# Nanobody edits against an Occultella polyketide cyclase / dehydrase

The target is a polyketide cyclase / dehydrase and lipid transport protein from Occultella, or possibly one domain of it.

Target sequence: MTTAIDTRVLIRTARDRVWDVLTDFSRAHEWMAEATDMRQDDATLAVGSVLRFRAQNSDRTSTVEALEPGRMIALASDGPGVHAVYTYTLTDVDGGTEVRLVADVGTSGPMRLLGPVIRGSIAKADGGQLVALARLLTTNDTPA

Starting nanobody, numbered sequentially along the chain: EVQLVESGGGLVQAGGSLRLSCVASGISLEGHINAWYRQPPGNERDWVATIYGTLLMYADSVKGRFTVSRDNAKNTLYLQMNSLEPEDTATYYCWDQKNFIWGQGTLVTVSS

A model of the two together, with the target as the first chain:
């Protein structure tokens, strides 16, 4: 696995509020530019939960690989010869919440020769997610 | 609407040839990583060939028999399959990595 995205933002909002927006997948389209109609298969979010969404007219899924409620969620996705894990981590900091996104990408078989290209494509598509999330929370935020 | 549509599959005797086409609409394939995969009956989808610019890559099982190409003016990906063997029997899918989109597949059956 090799890192394609490692970004951080400070959001001047309480951690629980940032978490609520981050994990409200019905709102993912407001800050994940490449995904629409995101929905959770299970009523309760847990490790192994499947998230279904559409991207570029294709049905896609992600699976919750790790979860620490209010603190961290890791979402795993697979494509042909590609495995990606997006880890969102929330930390209390002075003045709000730091959110870190680390996207790690593994390539297998023939895609190993194209790893840098695939990581570049992922970084271009998704590297701005946290800026979009911060904008959403600073324009629509309500006191906790 | 973004679509990849494969065609050109069918029944062919061992030793024969087929050319598969994958026409893209709603996106341009130029400059993308495009690939062919195949799914033999009752098995998982296996990689066949990839094109990226001038880079062409093939699975060992098809090297020397199959040729991948792309006509950017027609927005079409091709797979020329020669010296077909019964083990090549599968549903063949085209793939665009940038948009994470598959075609619907075209069935190739190679009889002995």
């Amino acid at each position: 696995m090799t890192t394609a995205i490692d970004t951080r933002v400070l959001i001047r909002t309480a951690r629980d509020r940032v978490w609520d927006v981050l994990t409200d997948f019905s709102r993912a389209h407001e800050w994940m530019a490449e995904a629409t109609d995101m929905r959770q298969d299970d009523a309760t979010l847990a490790v192994g939960s499947v998230l279904r969404f559409r991207a570029q007219n294709s049905d896609r899924t992600s699976t919750v690989e790790a979860l620490e409620p209010g603190r961290m969620i890791a979402l795993a996705s697979d494509g042909p010869g590609v495995h990606a894990v997006y880890t969102y981590t929330l930390t209390d900091v002075d003045g709000g919440t730091e959110v870190r996104l680390v996207a790690d990408v593994g390539t297998s078989g023939p895609m190993r020769l194209l790893g840098p290209v695939i990581r570049g494509s992922i970084a271009k598509a998704d590297g701005g997610q946290l800026v979009a999330l911060a904008r959403l929370l600073t324009t629509n935020d309500t006191p906790a | 609407e973004v679509q990849l549509v494969e065609s050109g599959g069918g029944l062919v005797q061992a030793g024969g040839s087929l050319r598969l086409s994958c026409v893209a609409s709603g996106i341009s394939l130029e400059g993308h990583i495009n690939a062919w995969y195949r799914q033999p009956p009752g098995n998982e989808r296996d990689w066949v060939a990839t094109i990226y610019g001038t880079l062409l890559m093939y699975a060992d099982s098809v090297k020397g028999r199959f040729t991948v190409s792309r006509d950017n003016a027609k927005n079409t990906l091709y797979l020329q399959m020669n010296s077909l063997e019964p083990e090549d029997t599968a549903t063949y899918y085209c793939w665009d990595q940038k948009n994470f989109i598959w075609g619907q597949g075209t069935l190739v059956t190679v009889s002995s």

All structures and binding effects described here are computational predictions, not measurements.

## CDR1 and its partners in CDR2 and CDR3

Round 1 applies Ile33Tyr and Leu55Trp to the starting nanobody, the first template, and is predicted to be damaging. In the template, Ile33 rests against Leu114 and Val117 on a target helix, while Leu55 only grazes Leu114. The variant cannot be placed reliably, perhaps because one or both aromatic rings are too bulky for this surface.

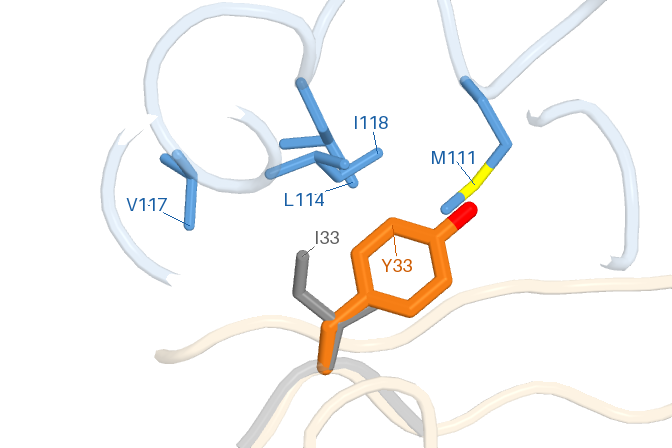
Ile33Tyr, laid onto the earlier pose near target Met111, Leu114, Val117 and Ile118, with the old side chain gray, the new one orange and target residues blue. Only one of the repeated predictions is pictured each time, with dashes for its possible hydrogen bonds; the discussion ignores those that don't recur across predictions.

Round 2 combines His32Asn with Gln97His, a pair predicted to be advantageous, and the variant becomes the template. Position 32 has no stable contact in either form. His97 keeps the glutamine's contact with target Ile118 and adds Met111, while binder Ile33 trades target Val117 for Met111. Fuller coverage of Met111 may help, although neither edit is tested alone.

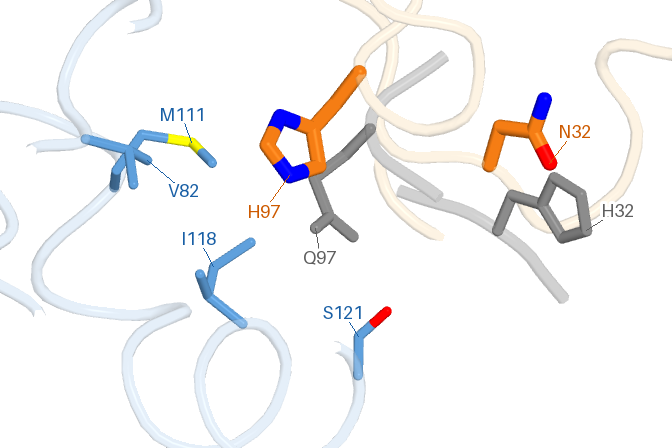
Gln97His and His32Asn, with target Val82, Met111, Ile118 and Ser121.

## CDR3 and CDR2 around the target's strand and loops

In round 3, His97Gln and Phe100Leu are predicted to be severely damaging. The template's Phe100 lies against target Arg60 and Gly79 and has a backbone hydrogen bond with Ser58, and His97 covers Met111 and Ile118. No dependable pose emerges, possibly because leucine cannot replace the flat ring in this arrangement.

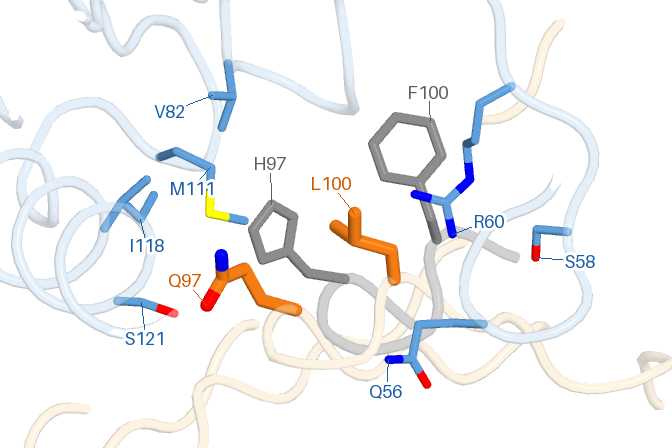
Phe100Leu and His97Gln, with target Gln56, Ser58, Arg60, Val82, Met111, Ile118 and Ser121.

Round 4 introduces Gly53Arg and Lys98Pro, with a damaging predicted effect. Position 53 makes no lasting contact before or after, and Pro98 retains the lysine's backbone hydrogen bond with target Gln56. Binder Ile33 gains target Ile118, and Trp95 replaces His97 against target Met111. These exchanges do not explain the decline, though proline may constrain CDR3 unfavorably.

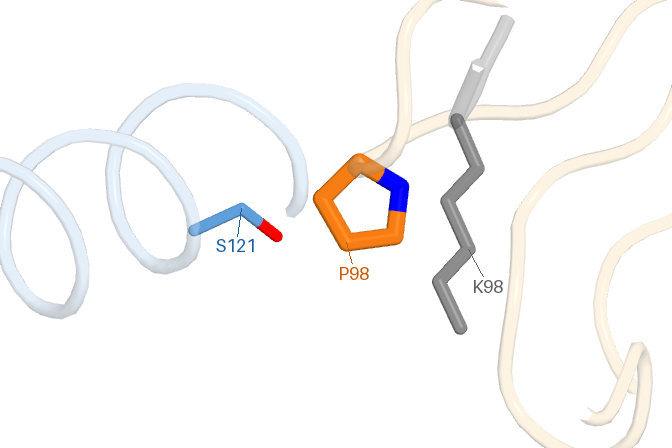
Lys98Pro, with target Ser121.

Met57Phe and Phe100Ser, in round 5, are predicted to be highly damaging. The template's Met57 spreads over target Pro110, Leu113 and Leu114, where a rigid ring may fit less well than a flexible chain. Serine also lacks the surface that Phe100 offers to target Arg60 and Gly79. Either could account for the absence of a reliable pose.

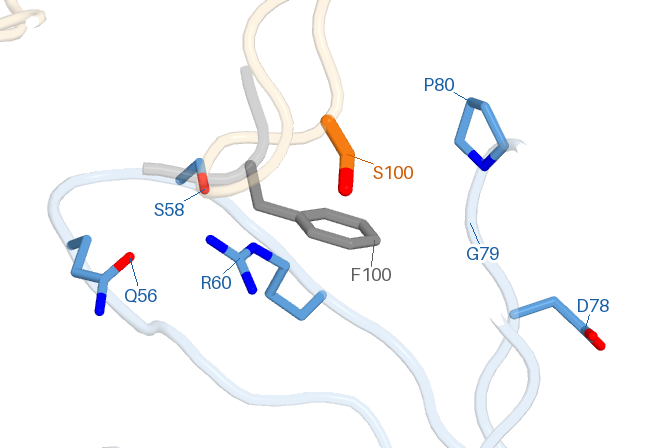
Phe100Ser, with target Gln56, Ser58, Arg60, Asp78, Gly79 and Pro80.

Round 6 pairs Gly53Lys with His97Gln and is predicted to be advantageous, so both enter the template. Lys53 forms no persistent contact. Gln97 reaches target Met111 and Ile118 just as histidine does, and binder Ile33 adds target Val117 and Ile118, which may improve the hydrophobic fit. Since His97Gln is acceptable here, Phe100Leu is the likelier cause of the loss in round 3.

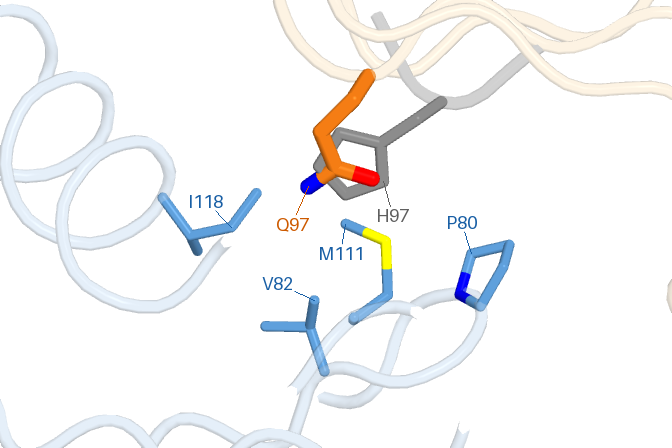
His97Gln, with target Pro80, Val82, Met111 and Ile118.

For round 7, the edits are Gln97Tyr and Asn99Tyr, and the prediction is that they are damaging. Tyr97 keeps target Met111 and Ile118, adds Pro80 and Val82, and hydrogen-bonds to the Pro80 backbone. Tyr99 turns a marginal contact with target Gln56 into a firm one and has a backbone hydrogen bond with Arg60. Binder Trp95 also gains target Gly79. These added contacts leave the result unexplained, and show that a larger interface need not fare better.

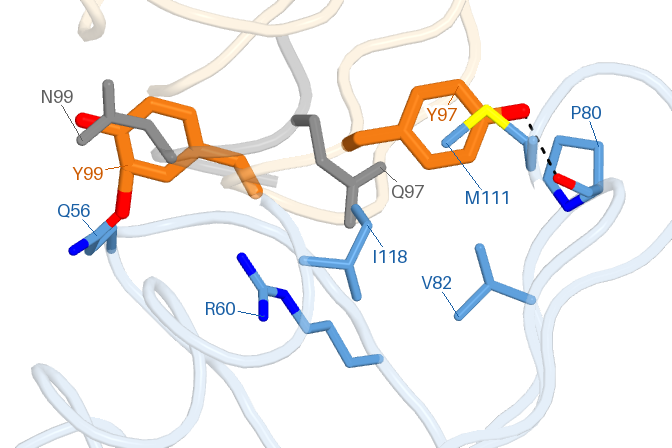
Gln97Tyr and Asn99Tyr, with target Gln56, Arg60, Pro80, Val82, Met111 and Ile118.

## The helical face of the target

Round 8 makes Ile33Leu and Lys98Met, which together are predicted to be advantageous and are carried forward. Ile33 touches target Met111, Leu114, Val117 and Ile118, whereas Leu33 holds only Leu114. Met98, like the lysine, brushes target Ser121, and it also skims Val117.

The binder shifts as well. Its Trp47 picks up target Met111 and Trp95 picks up Gln56. Gln97 gives up Met111 but gains a hydrogen bond to Ser121, and Phe100 leaves Arg60 and Gly79. The benefit plausibly comes from this reseating, which cannot be assigned to one edit.

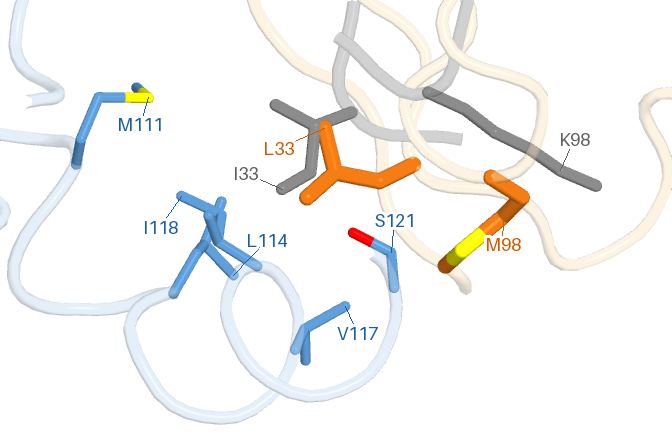
Ile33Leu and Lys98Met, with target Met111, Leu114, Val117, Ile118 and Ser121.

Round 9 tests Tyr52Trp with Trp95His and is predicted to be strongly damaging. In the template, Tyr52 meets target Val117 and Trp95 meets target Gln56. The variant has no trustworthy pose. A larger ring may crowd the helix, or a smaller, more polar one may leave Gln56 poorly covered.

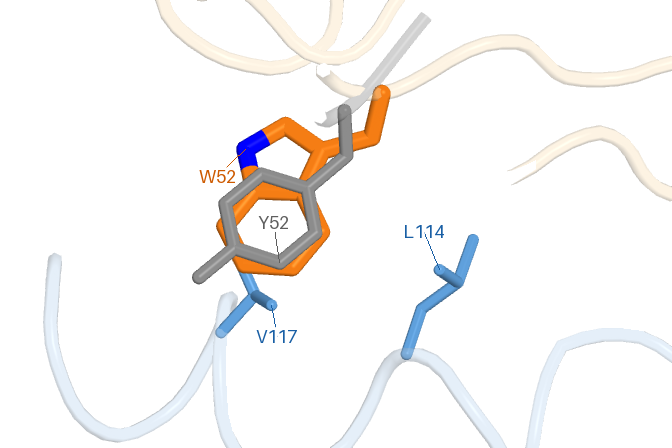
Tyr52Trp, with target Leu114 and Val117.

## CDR3 beside target Gln56 and Asn57

Asn99Met and Phe100Tyr follow in round 10, and the predicted effect is severely damaging. Asn99 has no regular partner in the template, but Phe100 now sits among target Gln56, Ser121, Ile122 and Ala125. The variant cannot be positioned with confidence. Tyrosine's hydroxyl may fit poorly in this partly nonpolar site, although Met99 could also be responsible.

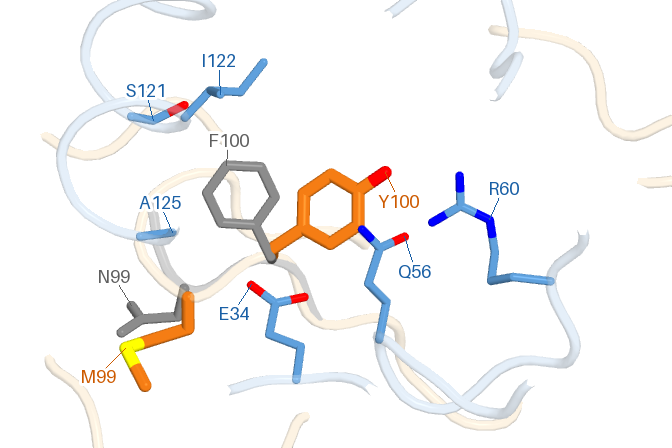
Phe100Tyr and Asn99Met, laid onto the earlier pose, with target Glu34, Gln56, Arg60, Ser121, Ile122 and Ala125.

Round 11 brings together Asn34Leu, Phe100Leu and Ile101His. The set is predicted to be advantageous and gives a new template. Binder position 34 has no consistent contact either way. Leu100 keeps only Gln56 of the phenylalanine's target partners, and binder Met57 loses target Leu113. His101 settles against target Asn57, which isoleucine only grazes, and a polar ring may suit that amide better. Phe100Leu also appears in the damaging round 3, so its effect probably depends on the pose or the accompanying edits.

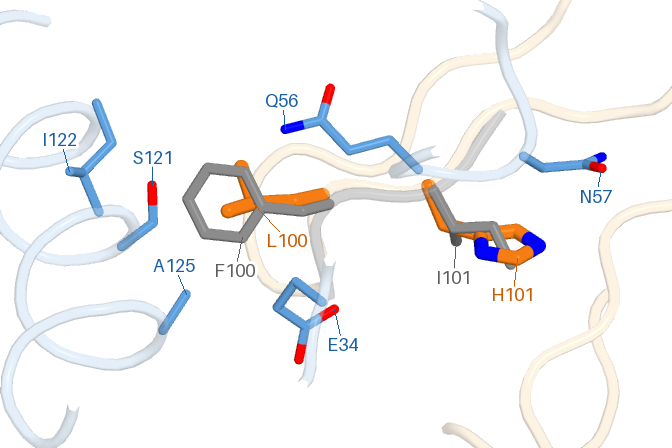
Phe100Leu and Ile101His, with target Glu34, Gln56, Asn57, Ser121, Ile122 and Ala125.

## CDR2 and CDR3 across the helix and loops

In round 12, Tyr52Leu, Gln97Leu and His101Ser are predicted to be very damaging. The template's Tyr52 covers target Leu114 and Val117, and His101 meets target Asn57. Gln97 lies against target Ile118 and hydrogen-bonds with Ser121 through both backbone and side chain. No credible pose results, which may reflect the loss of either ring or of the glutamine's amide.

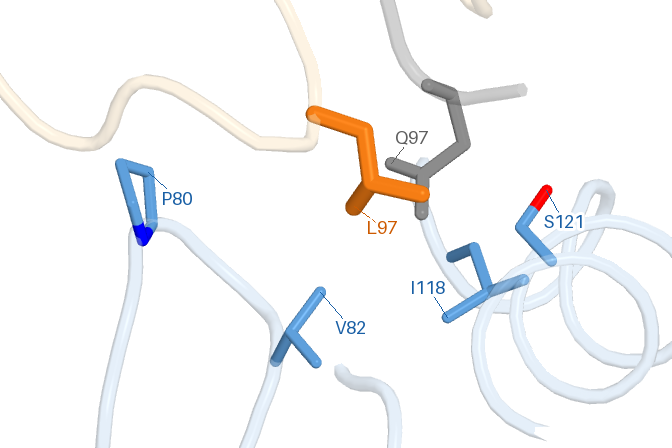
Gln97Leu, with target Pro80, Val82, Ile118 and Ser121.

Round 13, Thr50Val with Gln97Met, is predicted to be highly damaging. Thr50 is only in light contact with target Met111 and Leu114, and valine is about the same size. Methionine approximates glutamine's length but lacks the amide that bonds to target Ser121. That loss may be why no reliable pose is found, though removing the Thr50 hydroxyl could also matter.

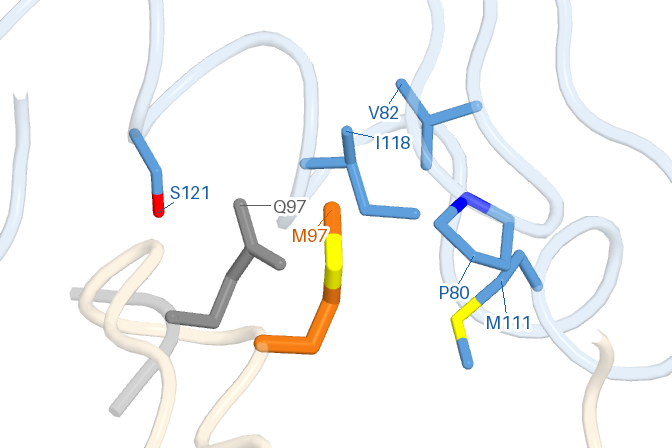
Gln97Met, with target Pro80, Val82, Met111, Ile118 and Ser121.

Round 14 makes Leu55Ile and Leu100Ile, with a strongly damaging predicted outcome. The binder adopts a different pose, in which position 55 moves from the edge of target Leu114 to Thr87 and position 100 loses target Gln56. Isoleucine branches closer to the backbone than leucine, which may disturb either loop despite the similar chemistry.

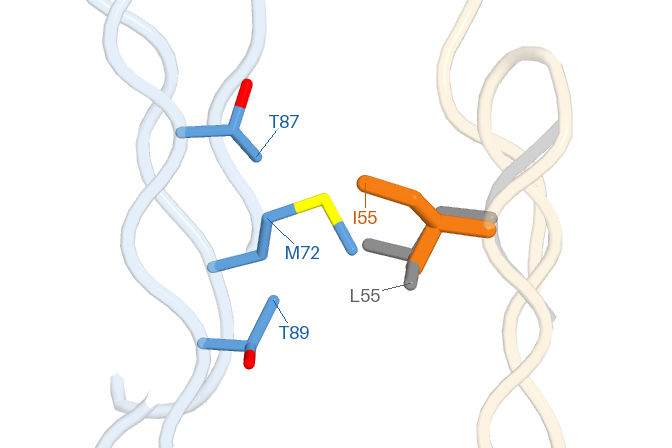
Leu55Ile, with the old binder laid onto the new pose near target Met72, Thr87 and Thr89.

Gln97Tyr, Leu100Asn and His101Ser make up round 15 and are predicted to be severely damaging. They replace the side chains facing target Ile118 and Ser121, Gln56, and Asn57, respectively, and the variant cannot be placed with any certainty. Tyr97 and Ser101 each occur in another damaging round, but neither is tested alone.

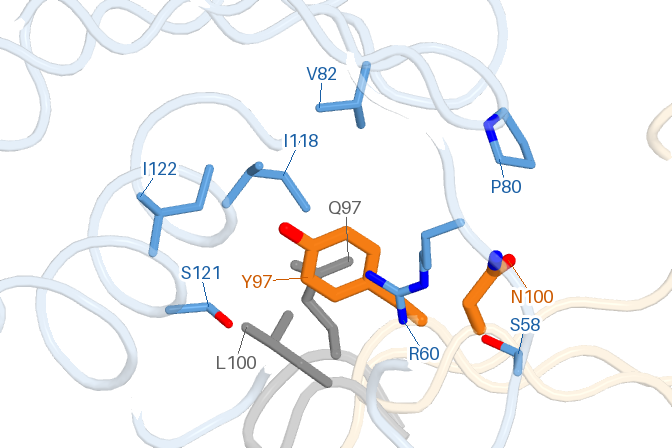
Gln97Tyr and Leu100Asn, with target Ser58, Arg60, Pro80, Val82, Ile118, Ser121 and Ile122.

## The resulting interface

The best design is the round 11 template, which has a confidently modelled interface and is predicted to be far better than the start. It carries His32Asn, Ile33Leu, Asn34Leu, Gly53Lys, Lys98Met, Phe100Leu and Ile101His, with position 97 back at glutamine.

Final sequence: EVQLVESGGGLVQAGGSLRLSCVASGISLEGNLLAWYRQPPGNERDWVATIYKTLLMYADSVKGRFTVSRDNAKNTLYLQMNSLEPEDTATYYCWDQMNLHWGQGTLVTVSS

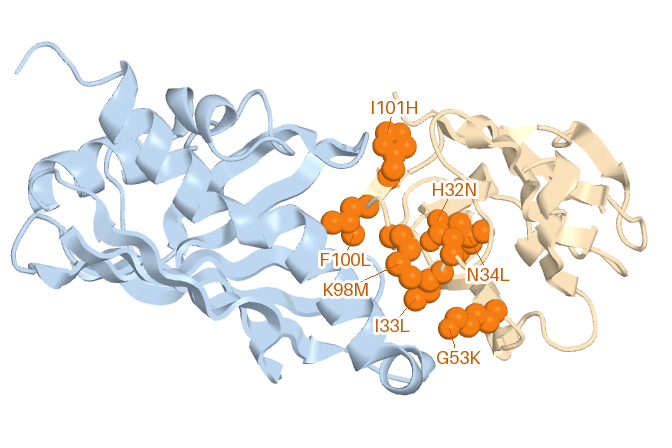
The whole final complex, with the target pale blue, the binder pale orange and side chains that differ from the start as orange spheres.

On the target's helical face, the predictions favor nonpolar and aromatic cover. Binder Leu33 and Tyr52 lie over target Leu114 and Val117, Met98 joins them at Val117, Trp47 covers Pro110 and Met111, and Met57 meets Pro110. At binder position 97 they favor glutamine, which can both rest on target Ile118 and hydrogen-bond to Ser121. Histidine serves there only in an earlier pose.

At the target's loops, the predictions favor rings and backbone hydrogen bonds. Binder Tyr37, Trp95 and Trp102 surround target Pro80. Both tryptophans and Leu100 contact target Gln56, and His101 contacts target Asn57. Trp102, a framework residue, also makes backbone hydrogen bonds with Gln56 and Asn57. Binder Asn32, Leu34 and Lys53 arrive in advantageous rounds but have no stable target contact, so their contribution is uncertain.

The predictions disfavor variants with larger aromatics at binder positions 33, 52, 55 or 57, with leucine, methionine or tyrosine at 97, or with serine, asparagine, tyrosine or isoleucine at 100. The same holds for variants that remove the ring at 52 or 101 or shrink the one at 95. Every round combines edits, so these preferences describe combinations more securely than single residues.